Designing a nanobody against a mycobacterial secreted protein

The target is a secreted protein from Mycobacteriaceae: MTGMGRITAALLATASTATLTLALAPAAEAAPHQVKYVISSDRDFLSQTLVLQNEPPSKSAYDTESSKYLVRNSTRIAPDAPFVVETTLNDPTQWAYVSASAAAKAVTGAPVFHCEVYVDGALATQADGETAVTCSLRQW

The starting binder is a nanobody, numbered sequentially along its chain: QLQLVESGGGLVQAGGSMRLSCAASGTIKYGTVGWHRQAPGKQRELVAKIFFSYATYDDSVKGRFTISRDNTKNTVYLQMNSLKVEDTAVYYCAARPPGGSSPDYWGQGTQVTVSS

Backbone model:
């Protein structure tokens, strides 16, 4: 019989109360944020992009019809022609997302993409990827 | 016109290490920057290149050399470890800035000599 396990039950009461006070920060966002998505490529490729450009009213609305909120583009991305989209989001950490993938089949060798997401002018995330890249602030 | 200046070359014993620097007179953030080398009597060959943080290497230097960049200083580095006599060459920095299809800009080169 492990008496230490019973006594540690008092730790459950203290830990649960302290951690819950920090969970509600997203509900307090008042003003929309300026969001800028940038995708660069080291080579000239016809590319498919997905951009969270229109903010969903809820996760349920997004799950029901994501194509209303994720805007798909077919566009050239090249060293002299980066892909750039600006929008506003109330909650970038819930929604901000951009991706690209190479669409053209006629070019040998895969491109390397670089993506960046800026929130209110500050770089929030970036990534590199061969053939495809994703930058997301979503925690899901 | 973008200018590139290499530094850090010199004499080193085999098995040693050396770091080369390539300082650019303008931004290189959006461009591809590479290190090339030319050994006596050989053609110039690509050693390593970097686009943002994505690096590629010649097979002969993989695991020994590391390319990196510091965009706040407009500088690209080549860390060379476990140096071999066959790494002896003039090392050149080259850049392709955004909007350029060709040619790359080239530095004047820095000599690296690896003694046995």

All structures and effects on binding described here are computational predictions, not measurements.

The first trial, F51R in the binder's CDR2, likely disfavors complex formation. F51 lies against target S40, S41, D42 and V112, whereas the arginine variant cannot be placed with confidence. A flat, nonpolar ring seems to suit this patch better than a flexible cation, despite the acidic residue nearby.

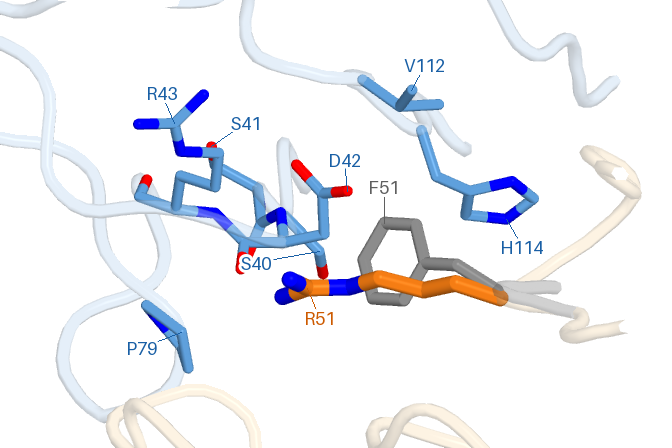
F51R laid onto the earlier pose, with the old side chain gray, the new one orange, and target residues including S40, D42 and V112 blue. The close-ups each come from a single predicted structure, whose polar contacts are dashed; the description keeps to bonds found in a majority of the models.

As a result of K29R in CDR1, predicted affinity roughly holds. Arginine preserves the lysine's salt bridge to target E116 and adds a hydrogen bond to target Y118. The extra bond brings no evident gain, and K29 stays.

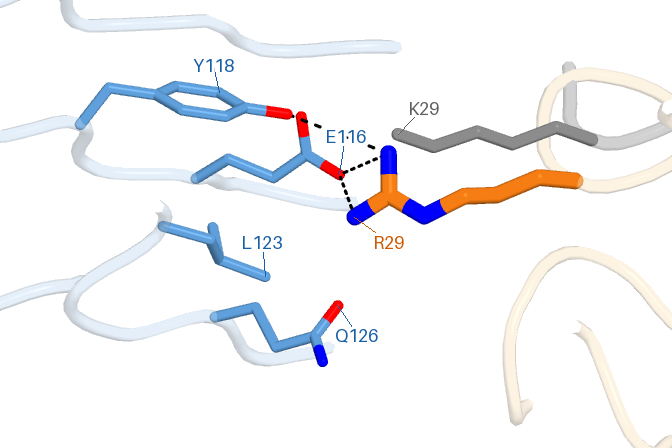
K29R with target E116, Y118, L123 and Q126.

When F52L is applied in CDR2, contact with the target should weaken. F52 rests on target S40 and H114, and with leucine no reliable pose emerges. Hydrophobicity alone appears insufficient, perhaps because an aromatic face fits better against the histidine.

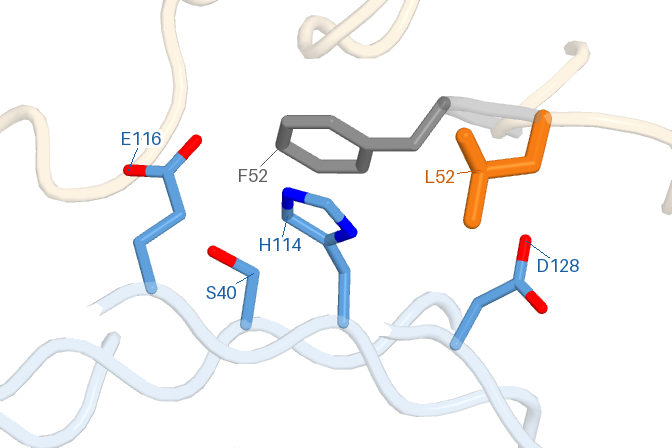
F52L with target S40, H114, E116 and D128.

Swapping in F51K is expected to leave the nanobody a weaker binder. The ring that covered target S40 to D42 and V112 is gone, and the binding mode becomes uncertain. As with arginine, the likely cost is putting a charge where a nonpolar surface fitted.

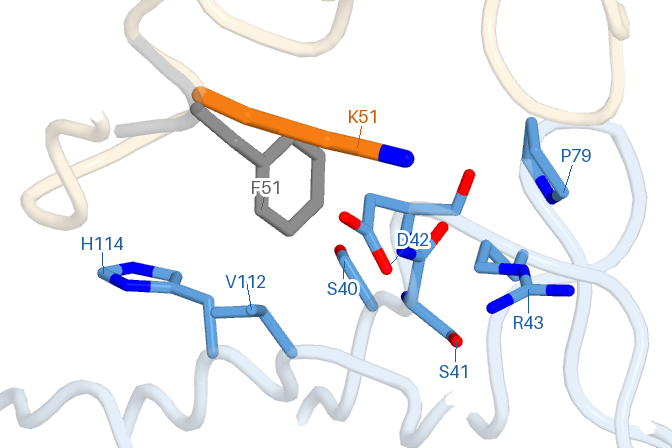
F51K laid onto the earlier pose, near target S40, S41, D42 and V112.

Variant F51Y+F52Y+G99A has lower predicted affinity than the best design so far, still the starting sequence. Both CDR2 rings gain a hydroxyl, while G99 in CDR3, which grazed target P79 and D80, gains a methyl group. The added bulk may fit poorly, but without a dependable structure the cause remains open.

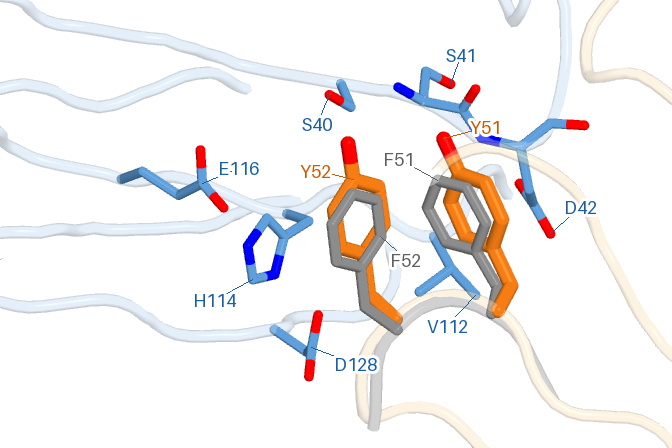
F51Y+F52Y laid onto the earlier pose, near target S40, V112 and H114.

The next change is T32S+F51Y+F52Y, and the computed outcome for binding is a decline. T32 in CDR1 only brushed target D42, and the variant again has no trustworthy placement. The recurring tyrosines suggest that the surface around target S40 prefers phenylalanine, though neither is tested alone.

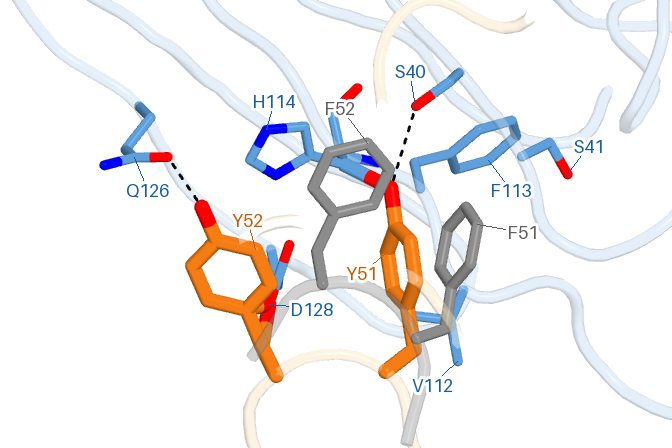
F51Y+F52Y with target S40, S41, V112 and H114.

F51I+F52D+Y54N likely disfavors complex formation. It strips aromatic rings from CDR2, including Y54, which leaned on target V112 and E130 and hydrogen-bonded to the latter. The new contacts cannot be assigned, but lost packing and an aspartate near target D128 are plausible costs.

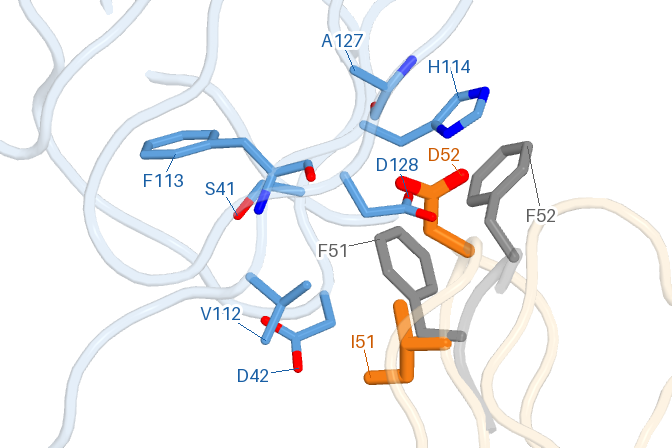
F51I+F52D laid onto the earlier pose, near target D42, V112, H114 and D128.

As a result of Y30S+Y54H+T56E, modelled affinity increases. In CDR1, S30 gives up the tyrosine's faint contact with target S40. In CDR2, H54 still sits against target V112 and E130, though without the hydrogen bond in this model, and the previously idle position 56 brings a negative charge close to target D42. These contacts do not explain the gain. The mutations are carried forward together.

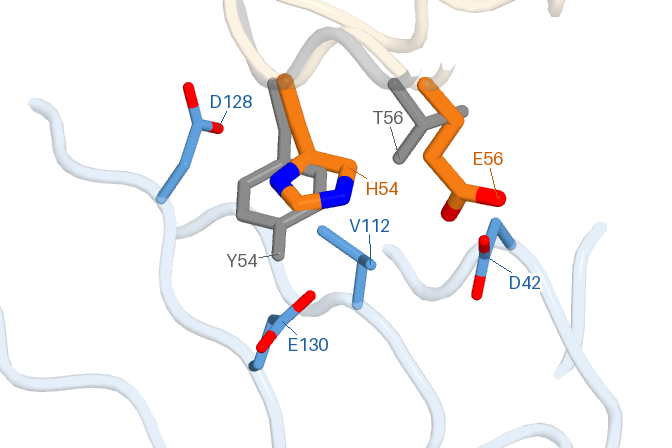
Y54H+T56E with target D42, V112, D128 and E130.

When P98L+P103E is applied in CDR3, contact with the target should strengthen. P98 scarcely reached target P79, whereas leucine settles against it. Position 103 makes no lasting contact in either form, and binder K29 loses its salt bridge to target E116. Nonpolar packing against the proline ring is the likeliest benefit, although it is not isolated. Both mutations are kept.

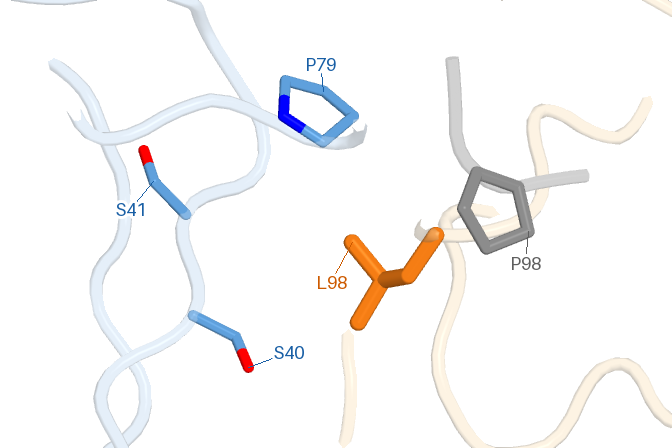
P98L with target S40, S41 and P79.

Swapping in G31S+T32I is predicted to make the nanobody a stronger binder. Position 31 stays off the target, but I32 spans target loop residues D42 and P79, where threonine only skimmed D42. Elsewhere, binder K49 and E56 form salt bridges with target D42 and R43, respectively, and binder F51 reaches target H114. The larger, nonpolar side chain may help seat CDR2. The pair joins the best design so far.

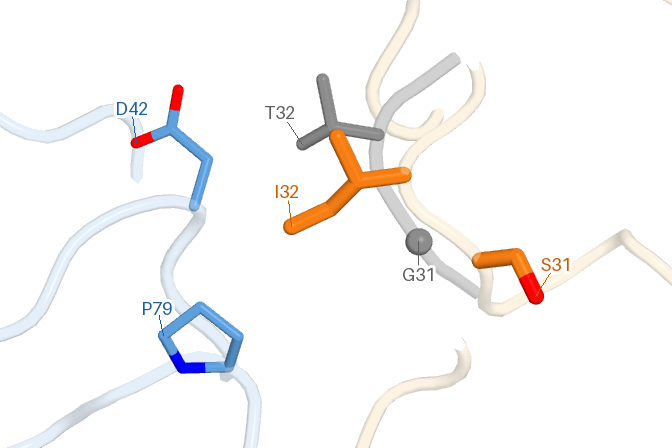
G31S+T32I with target D42 and P79.

Variant D104E has higher computed affinity than the best design so far. Neither acid at this CDR3 position engages the target steadily, but nearby binder S102 now presses against target D80. The effect is probably indirect, through the shape of the loop, and E104 is retained.

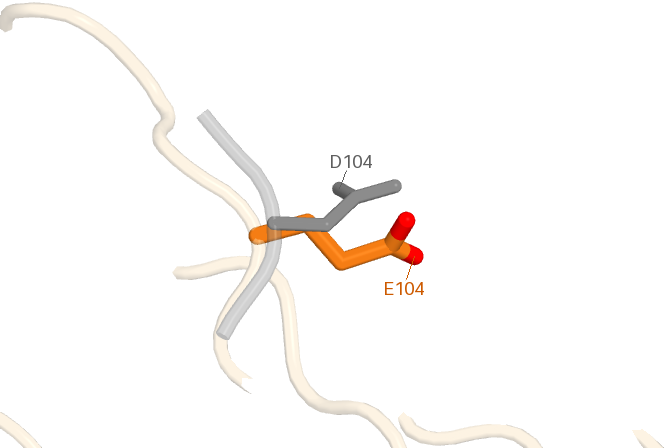
D104E, with no target residue close enough to be drawn.

The binder next receives I32L+G99D+G100Y, and the predicted outcome is a steep decline in binding. L32 still meets target D42 and P79. In CDR3, D99 loses the backbone-to-backbone hydrogen bond that G99 had come to make with target P79, and Y100 trades a glancing contact with target D80 for one with P82. Binder E56 is no longer close to the like charge of target E130, yet this does not compensate. Glycine may permit a loop shape that larger residues resist, though no single mutation can be blamed.

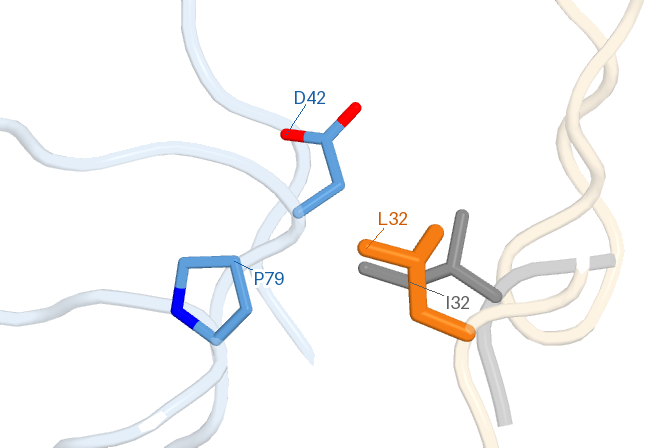
I32L with target D42 and P79.

F52K+G100N likely disfavors complex formation strongly. K52 leaves target H114 for a salt bridge with target D128, N100 just reaches target K36 and V38, and the pose shifts. Binder F51 loses target S40, while binder K49 exchanges its salt bridge with target D42 for a hydrogen bond to that residue's backbone. The new contacts apparently cannot replace the arrangement around the aromatic pair.

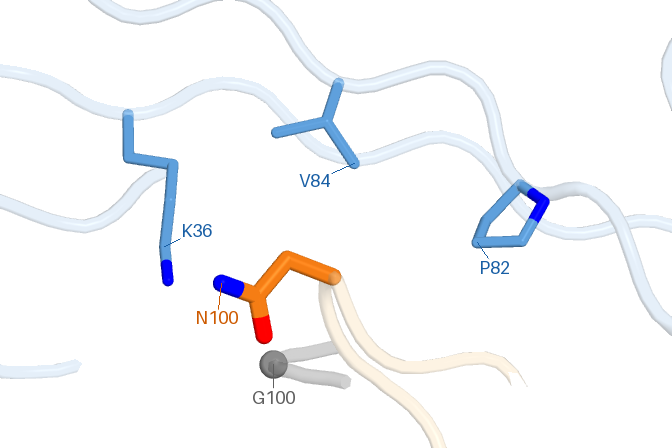
G100N near target K36, P82 and V84, with the old binder laid onto the new pose.

As a result of I32V, predicted affinity decreases sharply. Valine, one carbon smaller, keeps target D42 but no longer reaches target P79. The return of binder K29's salt bridge to target E116 does not offset this. Because the mutation stands alone, it suggests that reaching P79 is an important job of position 32.

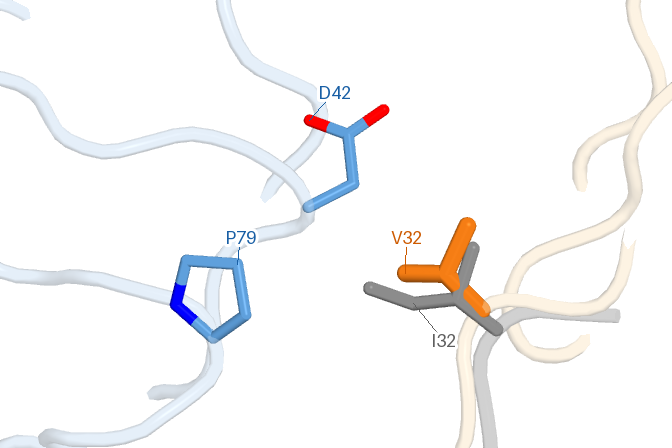
I32V with target D42 and P79.

When F51Y+R96Y is applied, contact with the target should weaken greatly. Y51 keeps the phenylalanine's neighbors and adds hydrogen bonds to target S40 and S41. In CDR3, however, Y96 loses the arginine's contact with target P79, and S102 parts from target D80. Binder H54 also loses a hydrogen bond it had acquired with target E130. Either mutation could be responsible, and both are discarded.

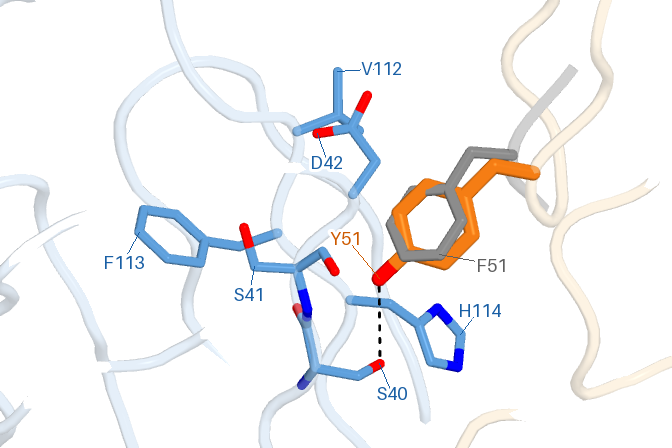
F51Y with target S40, S41, D42, V112 and H114.

The best design overall carries Y30S+G31S+T32I+Y54H+T56E+P98L+P103E+D104E. It is predicted to bind far better than the start, with moderate confidence in the modelled interface.

Its sequence is: QLQLVESGGGLVQAGGSMRLSCAASGTIKSSIVGWHRQAPGKQRELVAKIFFSHAEYDDSVKGRFTISRDNTKNTVYLQMNSLKVEDTAVYYCAARPLGGSSEEYWGQGTQVTVSS

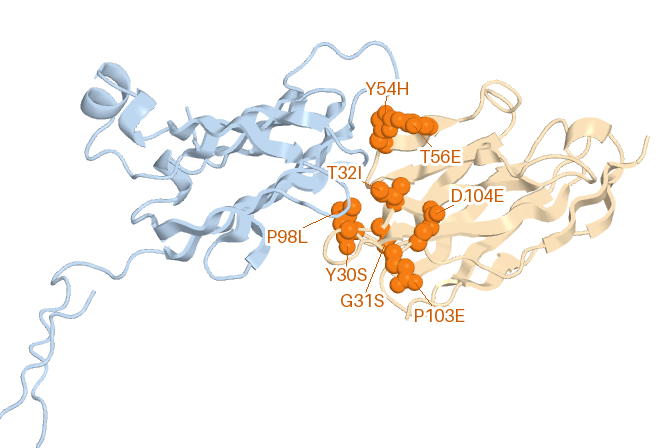
The final complex, with the target pale blue, the binder pale orange and the side chains that differ from the start as orange spheres.

The predictions favor a binder that covers the target's strands with CDR2 rings: F51 over target S40 to D42, V112 and H114, and F52 against target H114. Polar partners surround this pair, with binder S53 and H54 hydrogen-bonding to target D128 and E130, and binder K49 and E56 pairing with target D42 and R43. Around target P79, they favor sizable aliphatic side chains at binder positions 32 and 98, supported by R96, S102 and the backbone of G99, with glutamate at 104 apparently helping from a distance.

They disfavor a positive charge at binder position 51, loss of the ring at 52 and shortening of I32. Less certainly, since these changes come only in combinations, they disfavor tyrosine at 51 or 52 and replacement of R96, G99 or G100. An added hydrogen bond or salt bridge, particularly from position 29, does not by itself promise better predicted binding, and preserving close packing appears to matter more.